The site on this PAC domain-containing protein posed a problem of mixed chemistry. Its strands exposed hydrophobic side chains among polar and charged ones, and the neighbouring loops carried charges of both signs. A binder had to cover the oily patches without leaving buried polar groups unpartnered.

Target sequence: MAGGRRGLVAPQNTFLENIVRRSNDTNFVLGNAQIVDWPIVYSNDGFCKLSGYHRAEVMQKSSTCSFMYGELTDKETGGKVQQTFENYEMNSFEILMYKKNRMPVWFFVKIAPIRNEQDKVVLFLCTFSDITAFKQPIEDDSVKGWRDTEF

Starting design, a helical minibinder of 91 residues: MSKEDKKELIKLAKELIEALKNGEDVSKHMDELYDALSEMRKKLKKDDYELYIHITHVQVVILIMMFEGGSKFIKKNLIEALEELIEMLEQ

Co-folded model of the target and the binder:
């Protein structure tokens, strides 16, 4: 008889489904704060479109999103991201990362611990915005629609 | 973003904080603030991305709170996010 693989608590399925249905104009992931490396337990459609990864592809990855780091990603900033998770802190970062198609993108990332009734951190909420337009010269219009820089 | 728009958001955020602290039914407050935040995001300049992402953060926390199993457990997180929002708007 195959044993279960539950070492720690997973978020409620109904809870995650309701977030998906309402949040289509945002870009975020939720990480399980109670499992080593804080694996992504949910990624909304906005994040999938922004990063170029399908939801199934990211569900096995750390919510630090270090799988999106690359050659130009600042290592010191990556270390501060790691520390933010390790210390259960709220913080924000400008960080250059790579989409699945290897396009480099400047992200503004907000990382926030989410606490339960017992004041225990159970999730990390990570919210993303593409800020590349503010870090580079004027870009031509053929790229703009993909970067979603309009309000 | 106009001064009037900021004042309206601050008012709605403060009303929601008070309702949360008083244990009131917050569903109308959350719906109203969520929509106002969506309208504000449409008006923000693209270089105002710190405020943009915090508004998005507040909206996601509201969504988590609206759903079954989350509302009690996330109240403190929402209050903290709203207090930060007010600080940012008052700058």

All structures and outcomes here came from computation, and none from experiment.

In the starting model, binder helix 3 lay across the target's strands, from F108 to F28 and L125. Helix 2 met the target loop bearing R22 and D25, and helix 4 reached target I114 through D119. Each new design placed replacements in the best binder so far, called the working design, and was compared with it.

M66→A left the binder a weaker one in the prediction. This helix 3 methionine had only grazed target R22. The alanine lay against target F15, as did binder M30 and D31, while binder L63 lost its contact with R22. The smaller side chain may have let the helices settle differently, though the contacts did not clearly explain the loss. The starting design was retained.

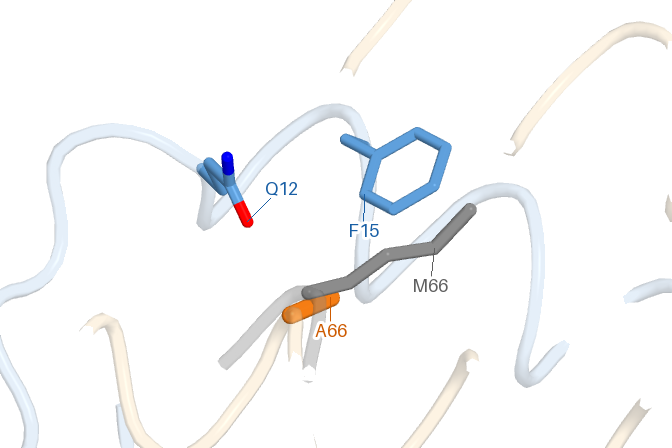
M66→A near target Q12 and F15, with the old binder laid onto the new pose; in the close-ups, old side chains are gray, new ones orange and target residues blue. Dashes in these pictures mark polar contacts in a single prediction; the text goes by what most predictions agree on, which may be fewer bonds.

Under R41→L + K46→L + E50→V, the modelled interface became weaker. R41, on helix 2, had formed a salt bridge with target D25 and a hydrogen bond to its backbone. Leucine could do neither and found no steady partner. Loop residue L46 still touched target F134, and V50 on helix 3 still touched target F108. Losing the D25 pairing was the likeliest cause, although it was not tested alone. The set was dropped.

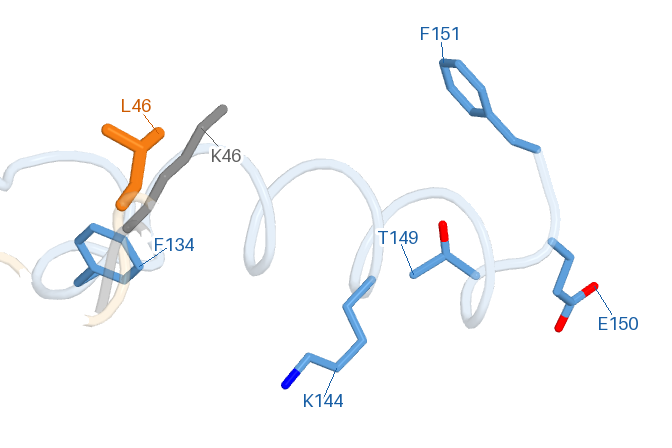
K46→L with target F134, K144, T149, E150 and F151.

For R41→K, computed binding was about unaltered. Lysine reproduced both the salt bridge to target D25 and the backbone hydrogen bond, suggesting that a long, positive side chain mattered more than arginine in particular. With no clear gain, R41 stayed.

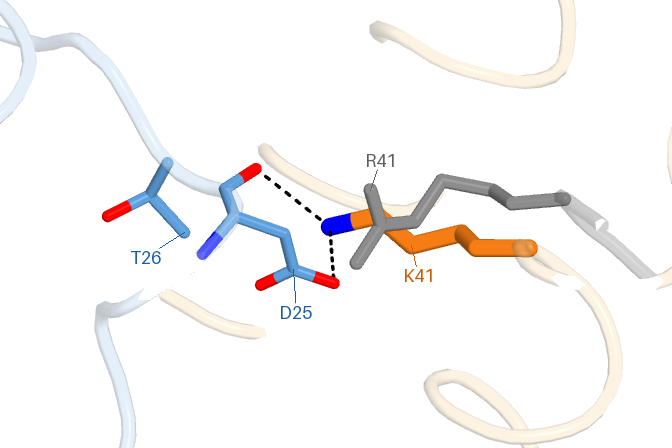
R41→K beside target D25 and T26.

The Y49→H + F73→W + K76→R variant, modelled with the target, seemed a stronger binder. On helix 3, H49 gave up the tyrosine's contacts with target E94, including a hydrogen bond, but stayed against F108, I131 and F134. On helix 4, W73 covered target I114 and N116, though no longer R115, and R76 preserved the salt bridge to target D119. Binder E50 also gained a hydrogen bond to target S92, and binder Y52 met target S129. The larger indole may have covered I114 better, but no replacement could be credited separately. All three entered the working design.

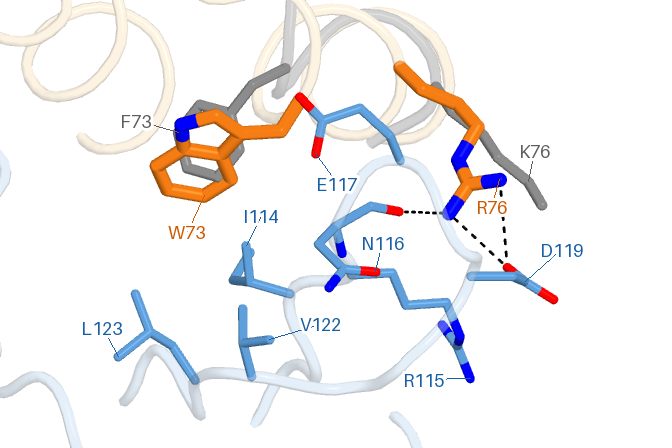
F73→W and K76→R with target I114, R115, N116, E117 and D119.

The A81→M replacement greatly reduced predicted affinity. The alanine on helix 4 had made no steady target contact, and methionine only brushed target A112 and I114. Binder H57 gained contacts with target A112 and T127, while binder R41 lost its hydrogen bond to the target D25 backbone. The added bulk may have disturbed the seating of the helices, but these changes hardly explained so large a loss. A81 was kept.

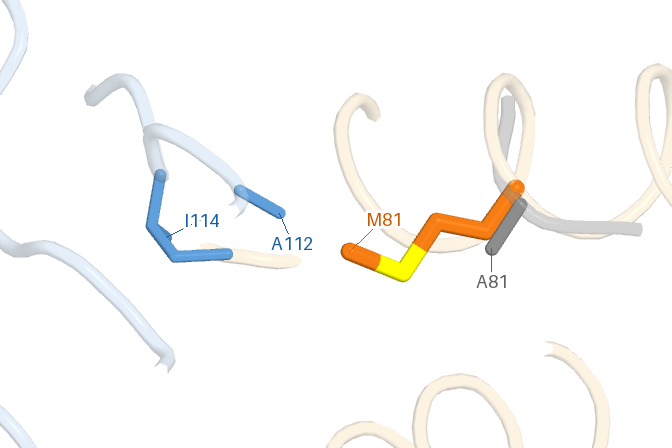
A81→M next to target A112 and I114.

Y34→H + K46→E + I53→Y left a far weaker binder in the prediction, with no reliable placement on the target. Before the change, Y34 on helix 2 had hydrogen-bonded to the target R22 backbone, and K46 had rested on target F134. I53, on helix 3, had nestled among target F108, K110, T127, F128 and S129. A tyrosine ring may have been too large there, but the new contacts could not be read. None of these replacements was kept.

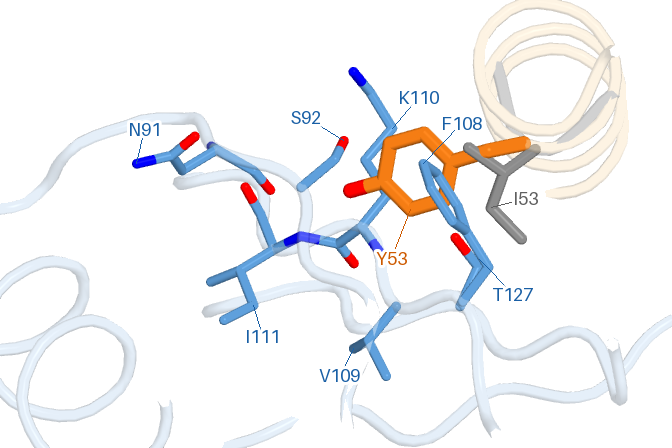
I53→Y, laid onto the earlier design's pose, among target S92, F108, K110 and T127.

Under K46→W + I53→K + H57→T, the predicted interface became much weaker, and the binder shifted. K53 formed a salt bridge with target E94 and still touched F108, but left the isoleucine's other partners. H57, on helix 3, had lain against target K110 and L125, whereas T57 only skimmed F108 and K110. W46 made little contact with target A133 and F134. Helix 2 found new polar partners in target R21, D25 and T26, but these apparently did not make up for the poorer fit of helix 3. The working design stood.

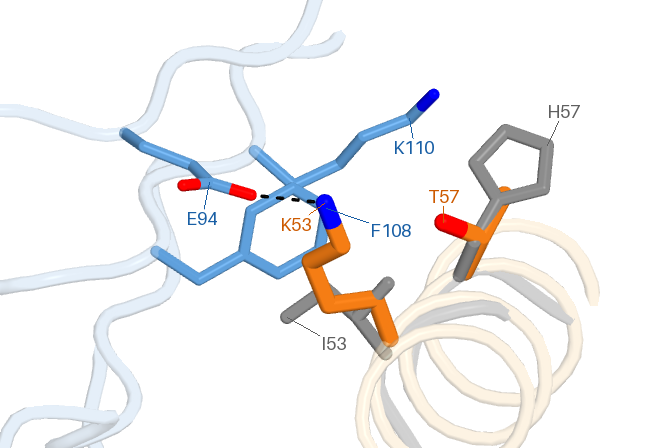
I53→K and H57→T with target E94, F108 and K110, the old binder laid onto the new pose.

Computed for R41→E + V60→T + E68→K, binding was far weaker, and no dependable complex emerged. Glutamate put a negative charge where arginine had paired with target D25. Threonine brought a hydroxyl to the helix 3 position where valine had fitted against target T26, F28 and L125. Either could have been costly, whereas binder E68 had scarcely reached target L8. The design was set aside.

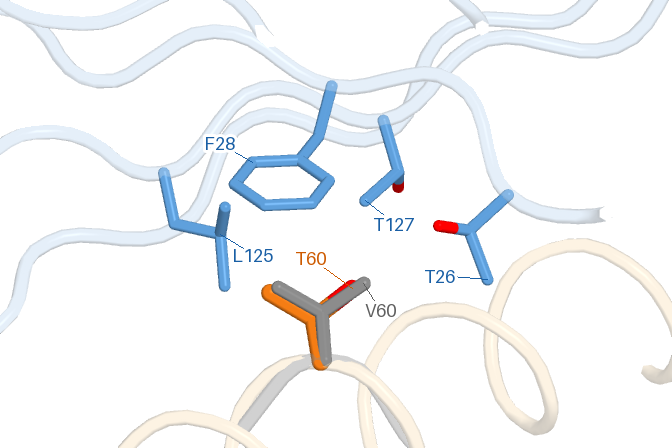
V60→T, laid onto the earlier design's pose, with target T26, F28, L125 and T127.

The R41→L + Y52→T + R76→E variant seemed a much weaker binder, and its modelled position was uncertain. It removed the positive partners of both target D25 and D119, risking repulsion at D119, and shortened the helix 3 side chain that had rested on target S129. Lost charge pairing on both flanks was a plausible reason. Nothing was carried forward.

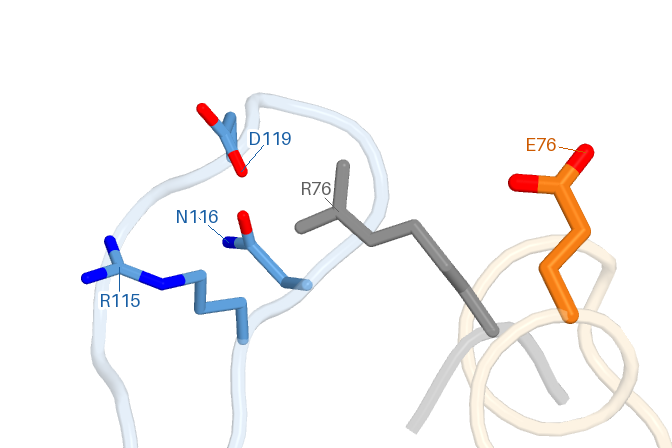
R76→E near target R115, N116 and D119.

The D31→I replacement reduced predicted affinity. On helix 2, aspartate had formed a salt bridge with target R22, while isoleucine leaned on target F15 instead. Binder Y34 also lost its hydrogen bond to the R22 backbone, although binder F67 gained contact with target L16. The new hydrophobic contacts apparently did not repay the lost polar ones, and D31 remained.

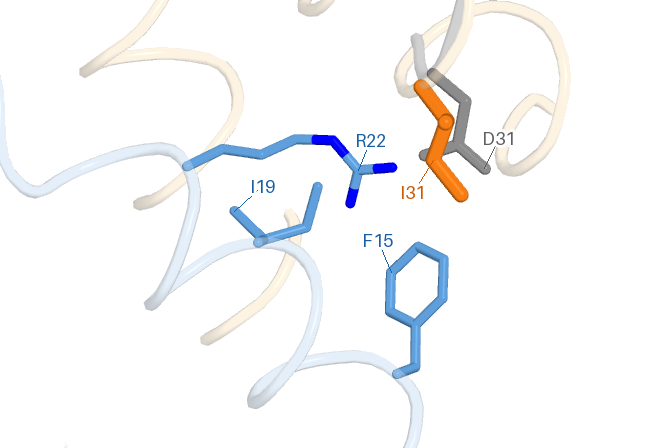
D31→I with target F15, I19 and R22.

V60→K + M66→F + R76→N left the binder far weaker by prediction, without a trustworthy pose. Lysine placed a long, charged side chain where valine had met target F28 and L125, probably a poor match. Phenylalanine added a rigid ring where M66 had touched target F15, and asparagine could not continue the salt bridge to target D119. Their effects could not be separated, and all were discarded.

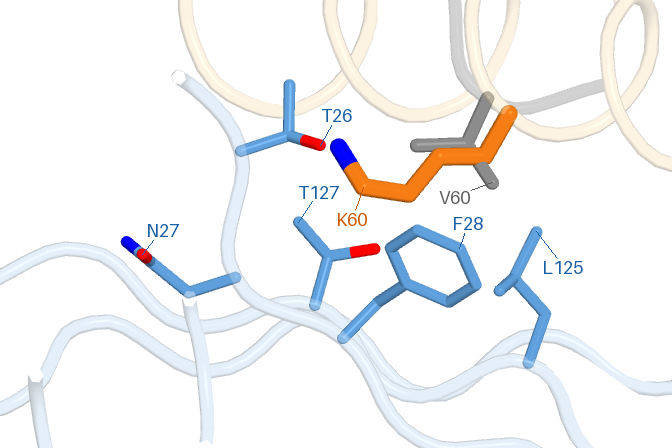
V60→K with target T26, F28, L125 and T127.

Under D31→N + K46→S + F67→Q, the modelled interface became stronger. N31 replaced the salt bridge to target R22 with a hydrogen bond, keeping a polar link that isoleucine had been unable to offer. On helix 3, F67 had touched target L8, whereas Q67 lay against target F15 and hydrogen-bonded to N18. S46 had only faint contact with target F134, and binder M66 left F15. The amides may have suited this partly polar edge, though their individual contributions were unknown. All three replacements joined the working design.

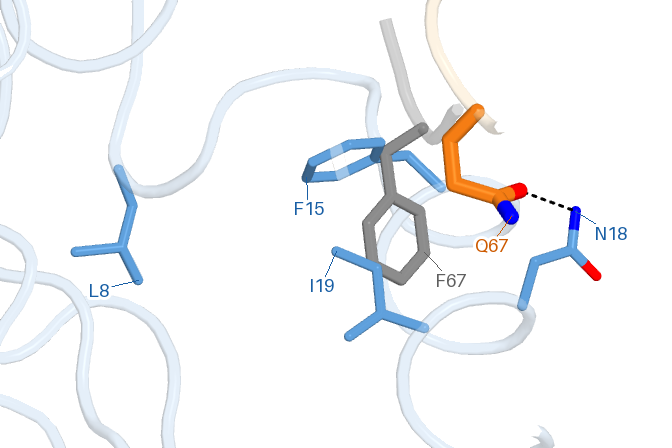
F67→Q with target L8, F15, N18 and I19.

For I53→T + L63→Q + K72→Y, computed binding was far weaker. T53 gained a hydrogen bond to target S129 and kept F108 and T127, but lost K110 and F128. L63, on helix 3, had lain against target R22 and S23, while glutamine only grazed R22. On helix 4, Y72 had less contact with target E117 than lysine had. Binder H49 also lost target F134, and binder E50 lost its bond to target S92. Poorer packing seemed to outweigh the new hydrogen bond, and the working design was unchanged.

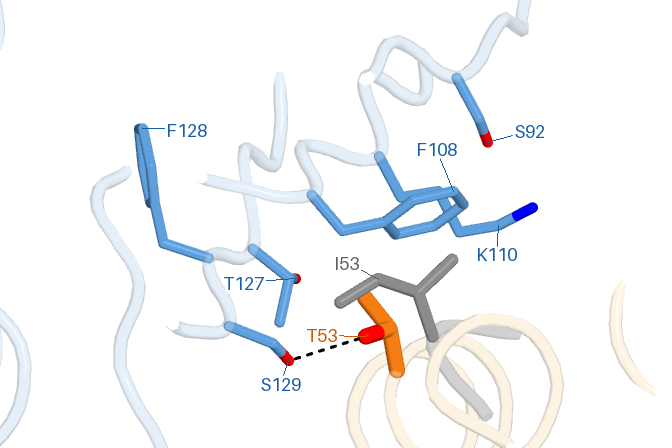
I53→T with target F108, K110, T127, F128 and S129.

The Y34→F + H54→W + V60→S variant seemed a far weaker binder and could not be modelled reliably on the target. Y34 had by then only brushed target R22 and D25. H54, on helix 3, had touched and hydrogen-bonded to target K110, where tryptophan may have been too bulky. Serine probably left target F28 and L125 poorly covered. As in the other designs that made position 60 polar, the accompanying replacements prevented a firm attribution. The set was not adopted.

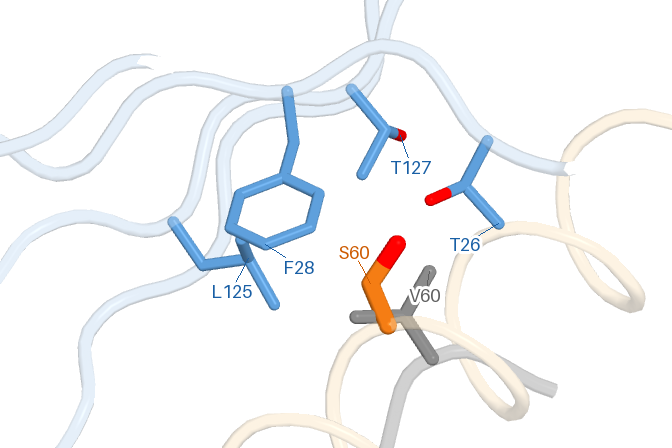
V60→S with target T26, F28, L125 and T127.

The T56→Q replacement enhanced predicted affinity. Threonine, on helix 3, had rested against target T26 and T127. Glutamine kept those contacts and added hydrogen bonds to the backbone of target N27 and F128, presumably because its longer side chain brought an amide within reach of both strands. Binder Y34 also gained a hydrogen bond to target D25, and binder W73 gained contact with target E117. This replacement was made alone, so the gain could be assigned to it, and it was kept.

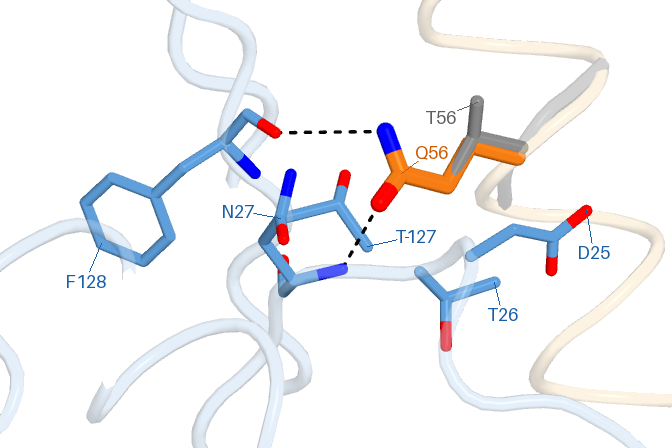
T56→Q with target D25, T26, N27, T127 and F128.

The best design overall carried D31→N + K46→S + Y49→H + T56→Q + F67→Q + F73→W + K76→R. It was predicted to bind far better than the start, and its interface was modelled with confidence.

Final sequence: MSKEDKKELIKLAKELIEALKNGEDVSKHMNELYDALSEMRKKLKSDDHELYIHIQHVQVVILIMMQEGGSKWIKRNLIEALEELIEMLEQ

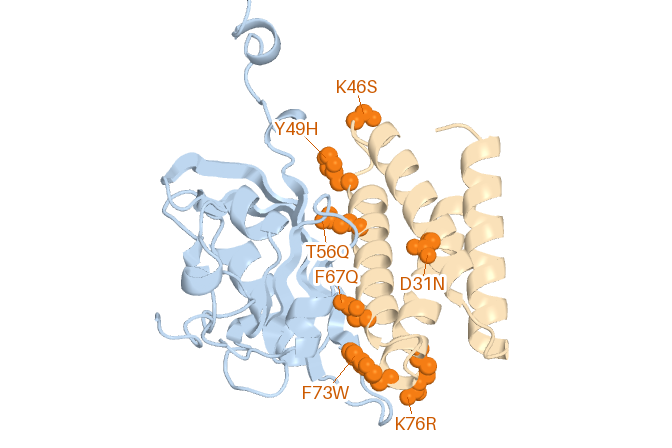
The whole final complex, with the target pale blue, the binder pale orange and side chains that differ from the start as orange spheres.

The predictions favored a closely fitted helix 3 with compact hydrophobic side chains: binder I53 beside target F108, and binder V60 against target F28 and L125. Between them, they favored glutamine at binder position 56, long enough to bond to the target backbone. The best model also had binder H49 against target F108, I131 and F134, binder H54 and H57 on target K110, and binder W73 over target I114.

At the edges, the predictions favored a positive side chain at binder position 41 for target D25, with arginine and lysine about equal, and a polar partner at position 31 for target R22. Binder R76 opposite target D119 and binder Q67 beside target N18 belonged to favored combinations. The models argued against isoleucine at binder position 31, against shrinking 66 to alanine and against enlarging 81 to methionine. On the less direct evidence of grouped replacements, they also disfavored polar or oversized side chains at 53, polar ones at 60, and loss of the positive charge at 41 or 76.